Q: The target is a plasmid stabilization system protein from Bacteroidota: MNCLKSQIDQFGMDKKVILSSVATKDLQDSHQWYEDRSEGLGVRFVDVINKTIEFILLNPEGYPEKSPPYREIALEKFPYLIIYEFDKANNIVYILHIFHTKRNPKQKYKRK

The starting nanobody, numbered sequentially along its chain, is: QWQLVESGGGLVQAGGSLRLSCTASGFTISDSATGWYRQTAGNEREWVAFISGDDTLQYADSVKGRFTISRDNAKNTVYLQMNSLKPEDTAVYYCATVNLEEVYTLSWGQGTPVTVSS

Predicted starting complex, target first:
Amino acid sequence: MNCLKSQIDQFGMDKKVILSSVATKDLQDSHQWYEDRSEGLGVRFVDVINKTIEFILLNPEGYPEKSPPYREIALEKFPYLIIYEFDKANNIVYILHIFHTKRNPKQKYKRK
Amino acid sequence: QWQLVESGGGLVQAGGSLRLSCTASGFTISDSATGWYRQTAGNEREWVAFISGDDTLQYADSVKGRFTISRDNAKNTVYLQMNSLKPEDTAVYYCATVNLEEVYTLSWGQGTPVTVSS
């Protein structure tokens, strides 16, 4: 697969999504937590994550920029935020955290 | 071969209506989210509306109440019904769909021009 052709064409210019190591761990932990509570609930959580990432890709600058350059969007039906940054120059969405809303808000922007 | 083709653009008087169509071939449009965008010369492409695979809708503030996005799965088509058109709505309109086969990239149509005369 050659992703360069999708990134070069201005009418076909695509946005790319990159999950941080923190966001990857957040996703893995939350998926496992929900799956432990009810079979299939982790899958539904991941489906909502994917849908929310699609919304970000379609309108990366349309969600609140609560702590610039970081933006956030709430998941439907789950008490989580996706914390992300949009690198407009390179057309890349960086997913920083999949953050549980009951956690300490000082943790939202930590990269470790 | 997958494609998105926009149609339904044209010349319309202010206050009028147009219905744009975005038809997919080679893939199922309801598998992911689809959006409408518009662009004037010398400006960036502006998001207008989107519809998710499960029919969650969002609209830009500038079109809310005037435009309606919808989908007909049997025709593999997403629509943008544009009512109460203003000269400011003059643009080339594009649809785009999230392409889940190519690392969450957008797949675009070629655009359909809309001109709203005062």

A: None of these binders has been made or tested; all structures and binding effects are predictions.

Q: The first step combines G35L, T56Q and T105K, whose original contacts are uncertain. True or false: predicted binding changes very little.

A: False; it deteriorates. Neither design has a reliable pose to explain why. The start remains the template, our best design so far.

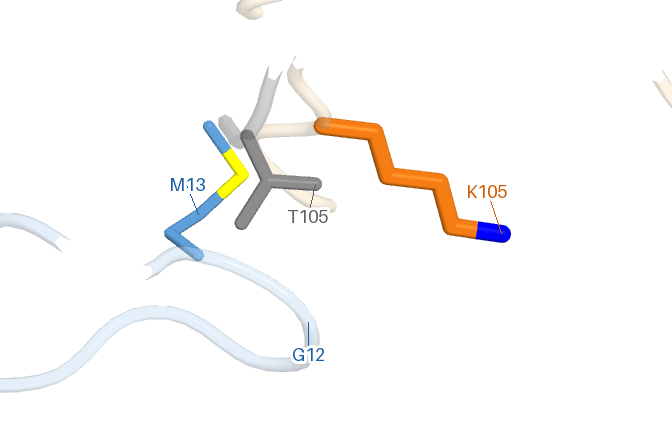
T105K near target Gly12 and Met13, old binder overlaid on the new pose (old side chain gray, new orange, target blue). The close-ups each come from a single predicted structure, whose polar contacts are dashed; only those that persist from model to model count as bonds in the text.

Q: Would you expect A33Y, T34F and T105N, also without known contacts, to loosen the binder's hold?

A: Yes, the predicted hold loosens, again with no dependable structure to interpret. The template stays.

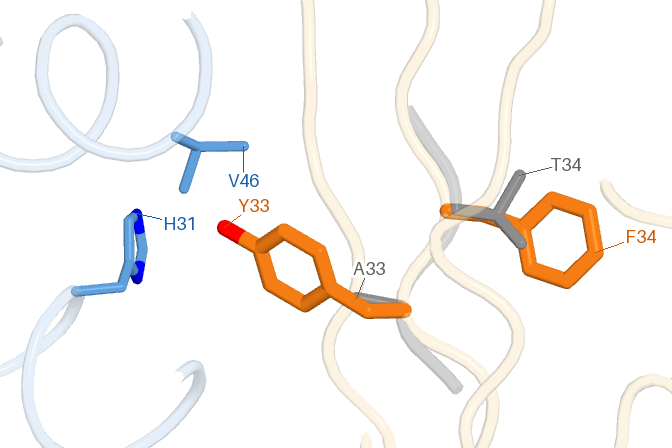
A33Y and T34F near target His31 and Val46, old binder overlaid on the new pose.

Q: Can a variant with S32D, F50M and L100I out-bind this uncertainly placed template?

A: Yes, by a large predicted margin, and it becomes the template. A clear pose emerges, with Met50 in CDR2 against target Phe55 and Leu58. Binder Asp32 lies near the target's like-charged Glu54, and Ile100 makes no consistent contact. Methionine's hydrophobic packing plausibly helps, though three mutations share this result.

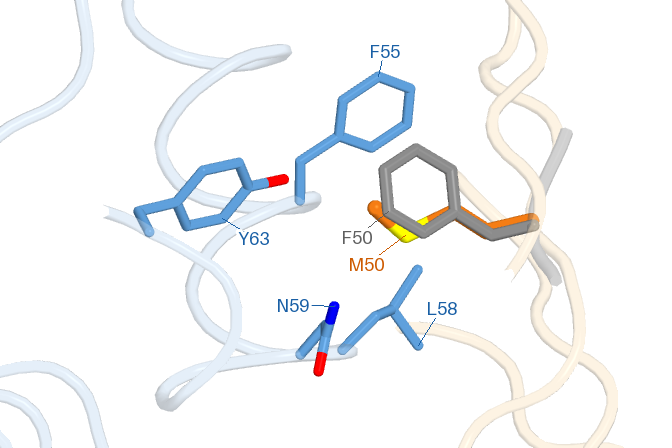
F50M beside target Phe55, Leu58, Asn59 and Tyr63.

Q: Next come D32S, M50F and Y104G. Tyr104, in CDR3, contacts target Val17, Ile53 and Glu54 and hydrogen-bonds to Asn50. True or false: predicted binding hardly moves.

A: False; it deteriorates sharply, and the pose becomes unreliable. This step cannot single out a cause, and none of its mutations is kept.

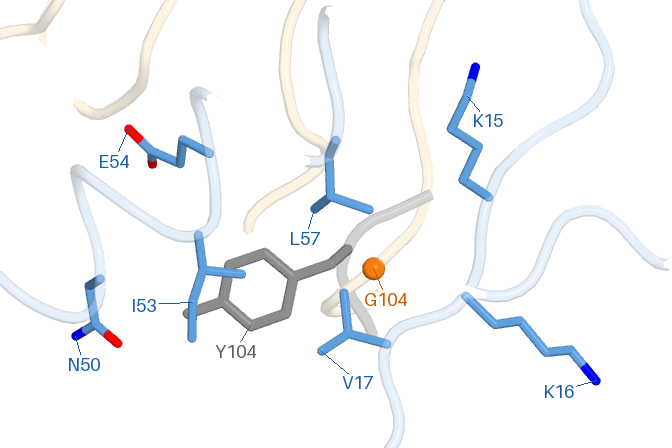
Y104G among target Val17, Asn50, Ile53 and Glu54.

Q: Thr34, in CDR1, grazes target Leu58. Would you expect T34H to loosen the hold?

A: Yes, the modelled hold loosens, so threonine stays. Histidine also only grazes Leu58, while binder Ala33 loses its packing against target Phe55. The larger ring may displace its neighbour.

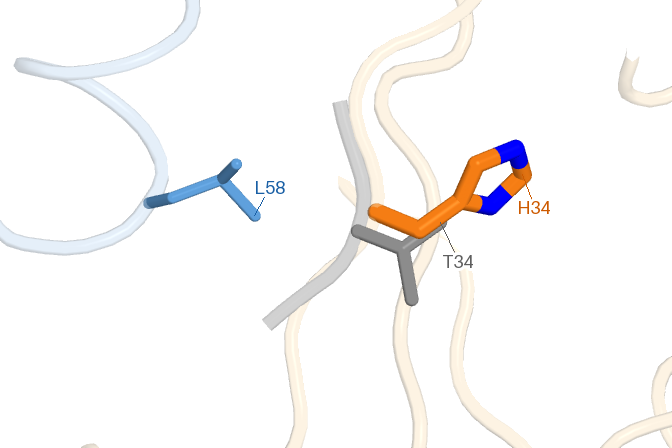
T34H beside target Leu58.

Q: Can M50F alone, replacing the methionine on target Phe55 and Leu58, out-bind the template?

A: No, it is predicted to fall far short, without a trustworthy pose. This isolates Met50 as important, and it stays. Its flexible chain probably fits this helical surface better than a rigid ring.

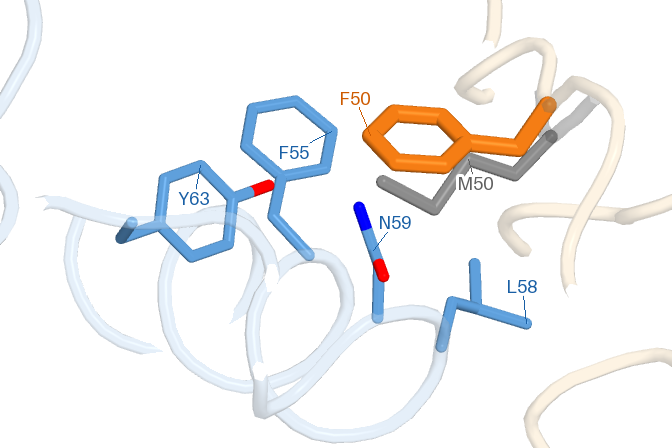
M50F facing target Phe55, Leu58, Asn59 and Tyr63.

Q: True or false: M50R, at that same contact, changes predicted binding very little.

A: False; it drops steeply, and Met50 remains. No reliable pose emerges. Arginine is flexible too, but its charge presumably suits the hydrophobic patch poorly.

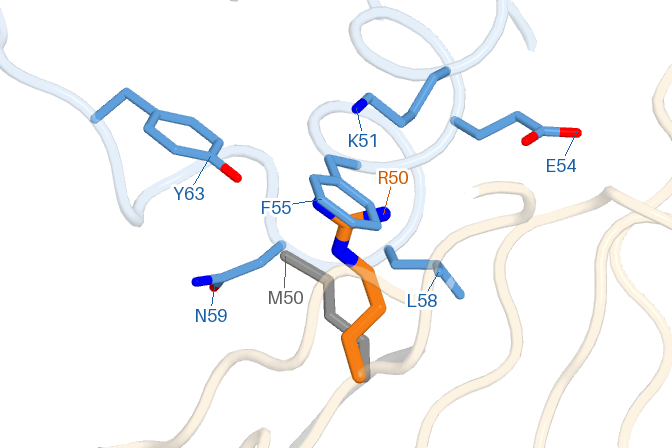
M50R overlaid on the earlier pose, near target Phe55 and Leu58.

Q: Would you expect D32S, I100L and Y104G to loosen the hold? Asp32 neighbours target Glu54, Ile100 lacks a steady partner, and Tyr104 reaches target Val17, Asn50, Ile53 and Glu54.

A: No, the predicted hold tightens, giving a new template. Ser32 brushes target Glu54, Leu100 has no steady contact, and Gly104 skims target Asp14, Lys16, Val17 and Leu57. Binder Tyr94 loses target Phe11. Relief of charge repulsion or crowding may outweigh the lost packing.

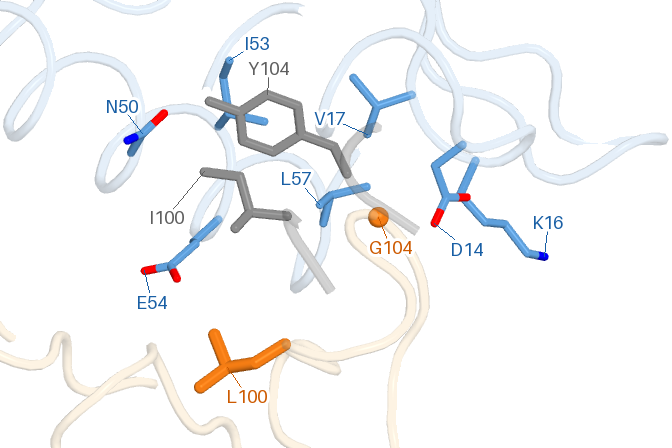
Y104G and I100L near target Lys16, Val17, Asn50 and Glu54.

Q: Val103 rests on target Phe11. Can the V103G variant out-bind the template?

A: Yes, it is predicted to, and it takes over as template. Gly103 forms backbone-to-backbone hydrogen bonds with target Lys16 and Val17, although binder Ala33 loses its backbone bond to target Glu54. Consecutive glycines probably let CDR3 bend close to the target's strand.

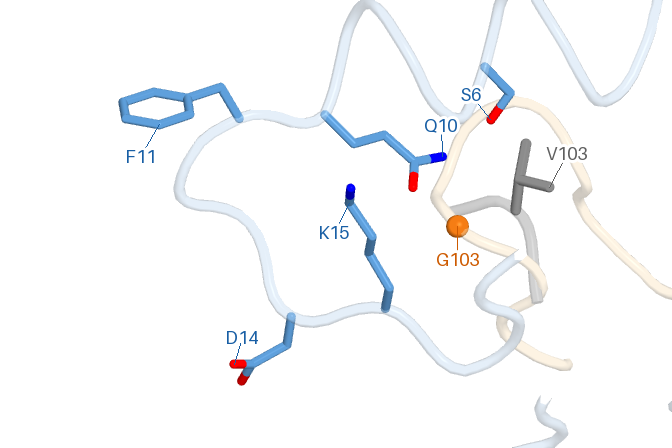
V103G near target Gln10, Phe11, Asp14 and Lys15.

Q: Consider D31N, V98W and E101V. Asp31 brushes target Glu54, Val98 nestles against target Glu54, Leu57 and Leu58, and Glu101 meets target Met1. True or false: predicted binding barely changes.

A: False; it worsens greatly, so the template stands. The pose is uncertain. Tryptophan may overfill valine's space, but its effect is not isolated.

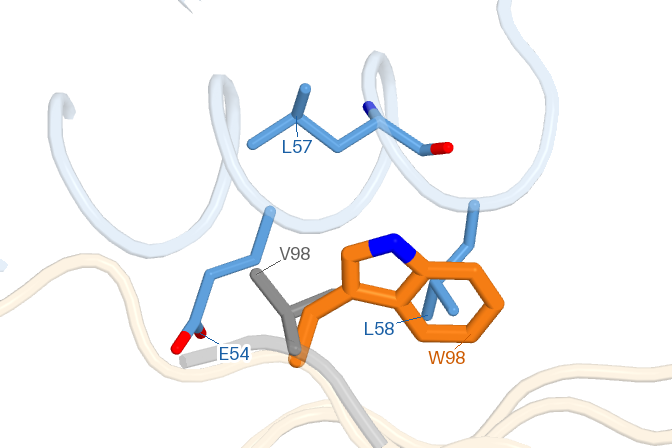
V98W overlaid on the earlier pose, beside target Glu54, Leu57 and Leu58.

Q: Would you expect S32G, G35Y and T56V to loosen the hold? Ser32 and Gly35 graze target Glu54 and Leu58 respectively, while Thr56 hydrogen-bonds to target Lys51 and contacts Phe55.

A: Yes, the computed hold loosens greatly, with no clear pose, and all three are dropped. Valine lacks threonine's hydrogen-bonding hydroxyl, and tyrosine adds bulk; either could contribute.

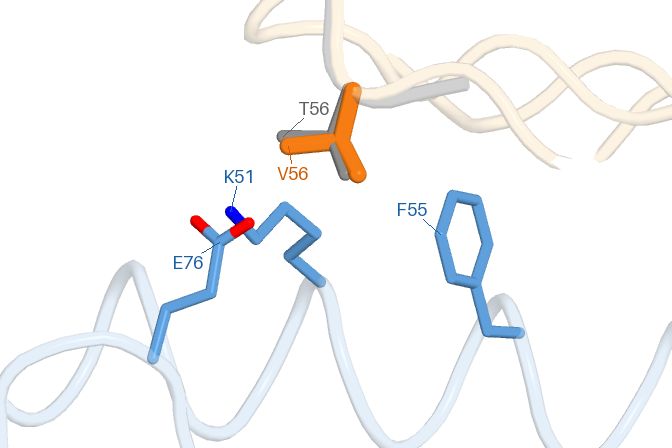
T56V overlaid on the earlier pose, near target Lys51, Phe55 and Glu76.

Q: Gly104 lightly touches target Lys16, Val17 and Leu57. Can G104D out-bind the template?

A: No, it falls short in the prediction, so glycine stays. Asp104 packs against target Lys16 and Val17 and hydrogen-bonds to the latter's backbone, but binder Gly103 loses both backbone bonds. The new contacts apparently cannot repay that loss.

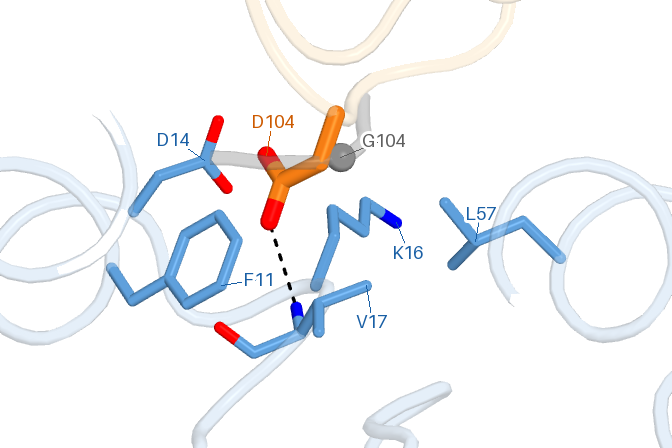
G104D beside target Lys16, Val17 and Leu57.

Q: Take M50F, S52T and E102S. Met50 contacts target Phe55, Leu58 and Asn59, Ser52 meets target Lys51 and Phe55, and Glu102 grazes target Gln10. True or false: predicted binding changes very little.

A: False; it deteriorates, leaving the template unchanged. Phe50 retains target Phe55 and Leu58 but not Asn59, Thr52 keeps serine's partners, and Ser102 grazes target Asp14. Binder Ala33 and Gln58 lose target Phe55, and binder Leu106 loses target Leu58. A ring can fit at 50 here, perhaps at the expense of surrounding packing.

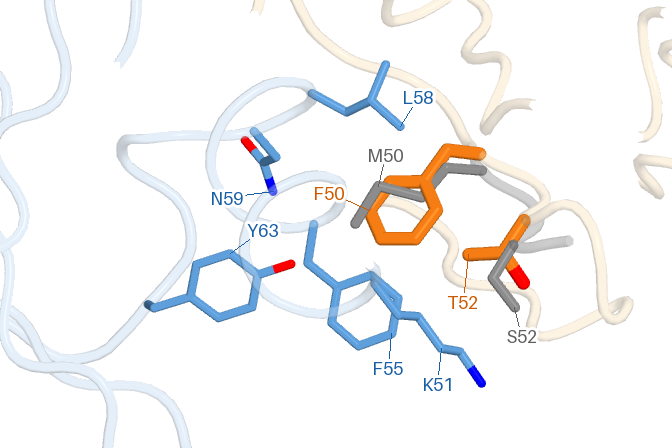
M50F and S52T facing target Lys51, Phe55, Leu58 and Asn59.

Q: Would you expect N99S, E101R and L106E to loosen the hold? Asn99 has no regular partner, Glu101 touches target Met1, and Leu106 covers target Leu57 and Leu58.

A: Yes, the predicted hold loosens, and none is kept. The pose shifts: Ser99 brushes target Glu54, Arg101 finds no steady partner, and Glu106 forms a salt bridge with target Lys15. That bridge may poorly replace hydrophobic packing, though contacts also change elsewhere.

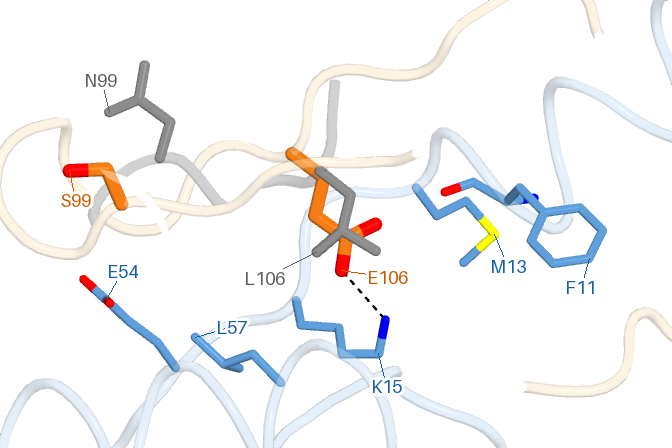
L106E and N99S near target Lys15, Glu54 and Leu57, old binder overlaid on the new pose.

Q: Can S52R, D54Y and G104E together out-bind the template? Ser52 contacts target Lys51 and Phe55, Asp54 salt-bridges target Lys51 near Glu76, and Gly104 skims target Lys16, Val17 and Leu57.

A: No, predicted binding falls far short, so the template stays. In a shifted pose, Arg52 salt-bridges target Glu54 but approaches the positive Lys51. Tyr54 has no stable contact, and Glu104 only grazes the target. Binder Thr56 and Gly103 lose their hydrogen bonds, suggesting disruption of both CDR2 and CDR3.

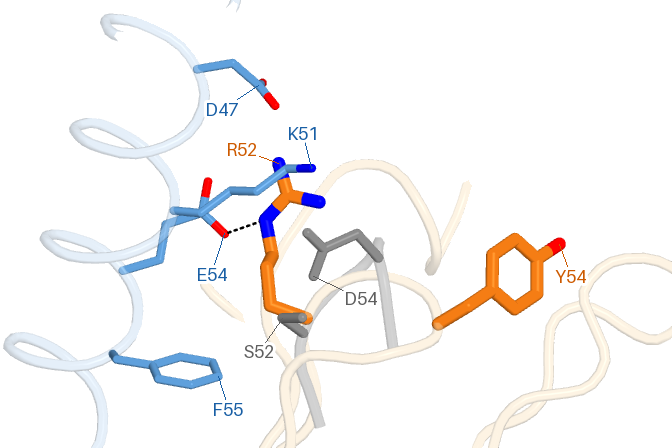
S52R and D54Y near target Asp47, Lys51, Glu54 and Phe55.

Q: True or false: G104N, replacing that same lightly touching glycine, changes predicted binding very little.

A: False; it deteriorates. Asn104 skims target Lys15, Lys16, Val17 and Leu57 as the pose shifts. Binder Gln58 gains packing on target Tyr63, but binder Gly103 loses its backbone bonds and Leu106 leaves target Leu57. Since neutral asparagine disturbs those bonds as aspartate does, bulk or reduced flexibility seems likelier than charge.

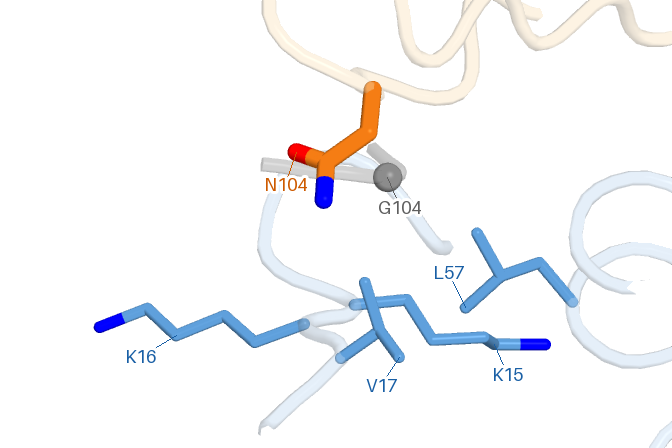
G104N beside target Lys15, Lys16, Val17 and Leu57.

Q: Which design ranks best overall?

A: The template established by V103G, which is predicted to bind far better than the start. It differs by F50M, V103G and Y104G: QWQLVESGGGLVQAGGSLRLSCTASGFTISDSATGWYRQTAGNEREWVAMISGDDTLQYADSVKGRFTISRDNAKNTVYLQMNSLKPEDTAVYYCATVNLEEGGTLSWGQGTPVTVSS

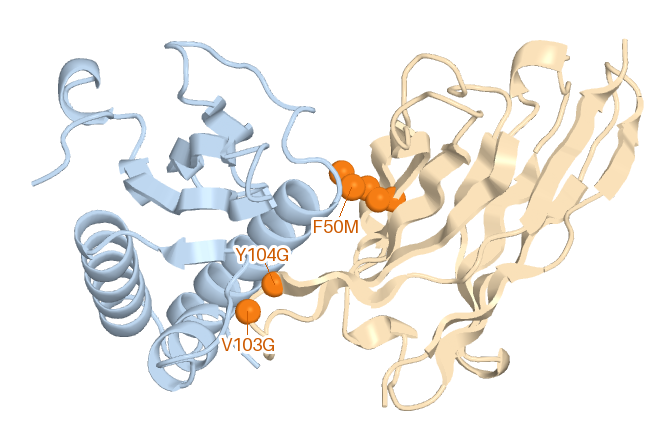
The final complex, target pale blue and binder pale orange, with side chains differing from the start as orange spheres.

Q: What does this target want from a binder?

A: The predictions favor hydrophobic coverage of target Phe55, Leu57 and Leu58 by binder Met50, Val98 and Leu106, flanked by framework Tyr37 and Trp47. They also favor glycines at binder 103 and 104, allowing backbone pairing with target Lys16 and Val17. Around target Lys51, they favor the binder's small Ser52, acidic Asp54 and hydroxyl-bearing Thr56.

Single mutations argue against phenylalanine or arginine at binder position 50, histidine at 34, valine at 103, and aspartate or asparagine at 104. Preferences elsewhere rest on modelled contacts and combined mutations, so they are less certain.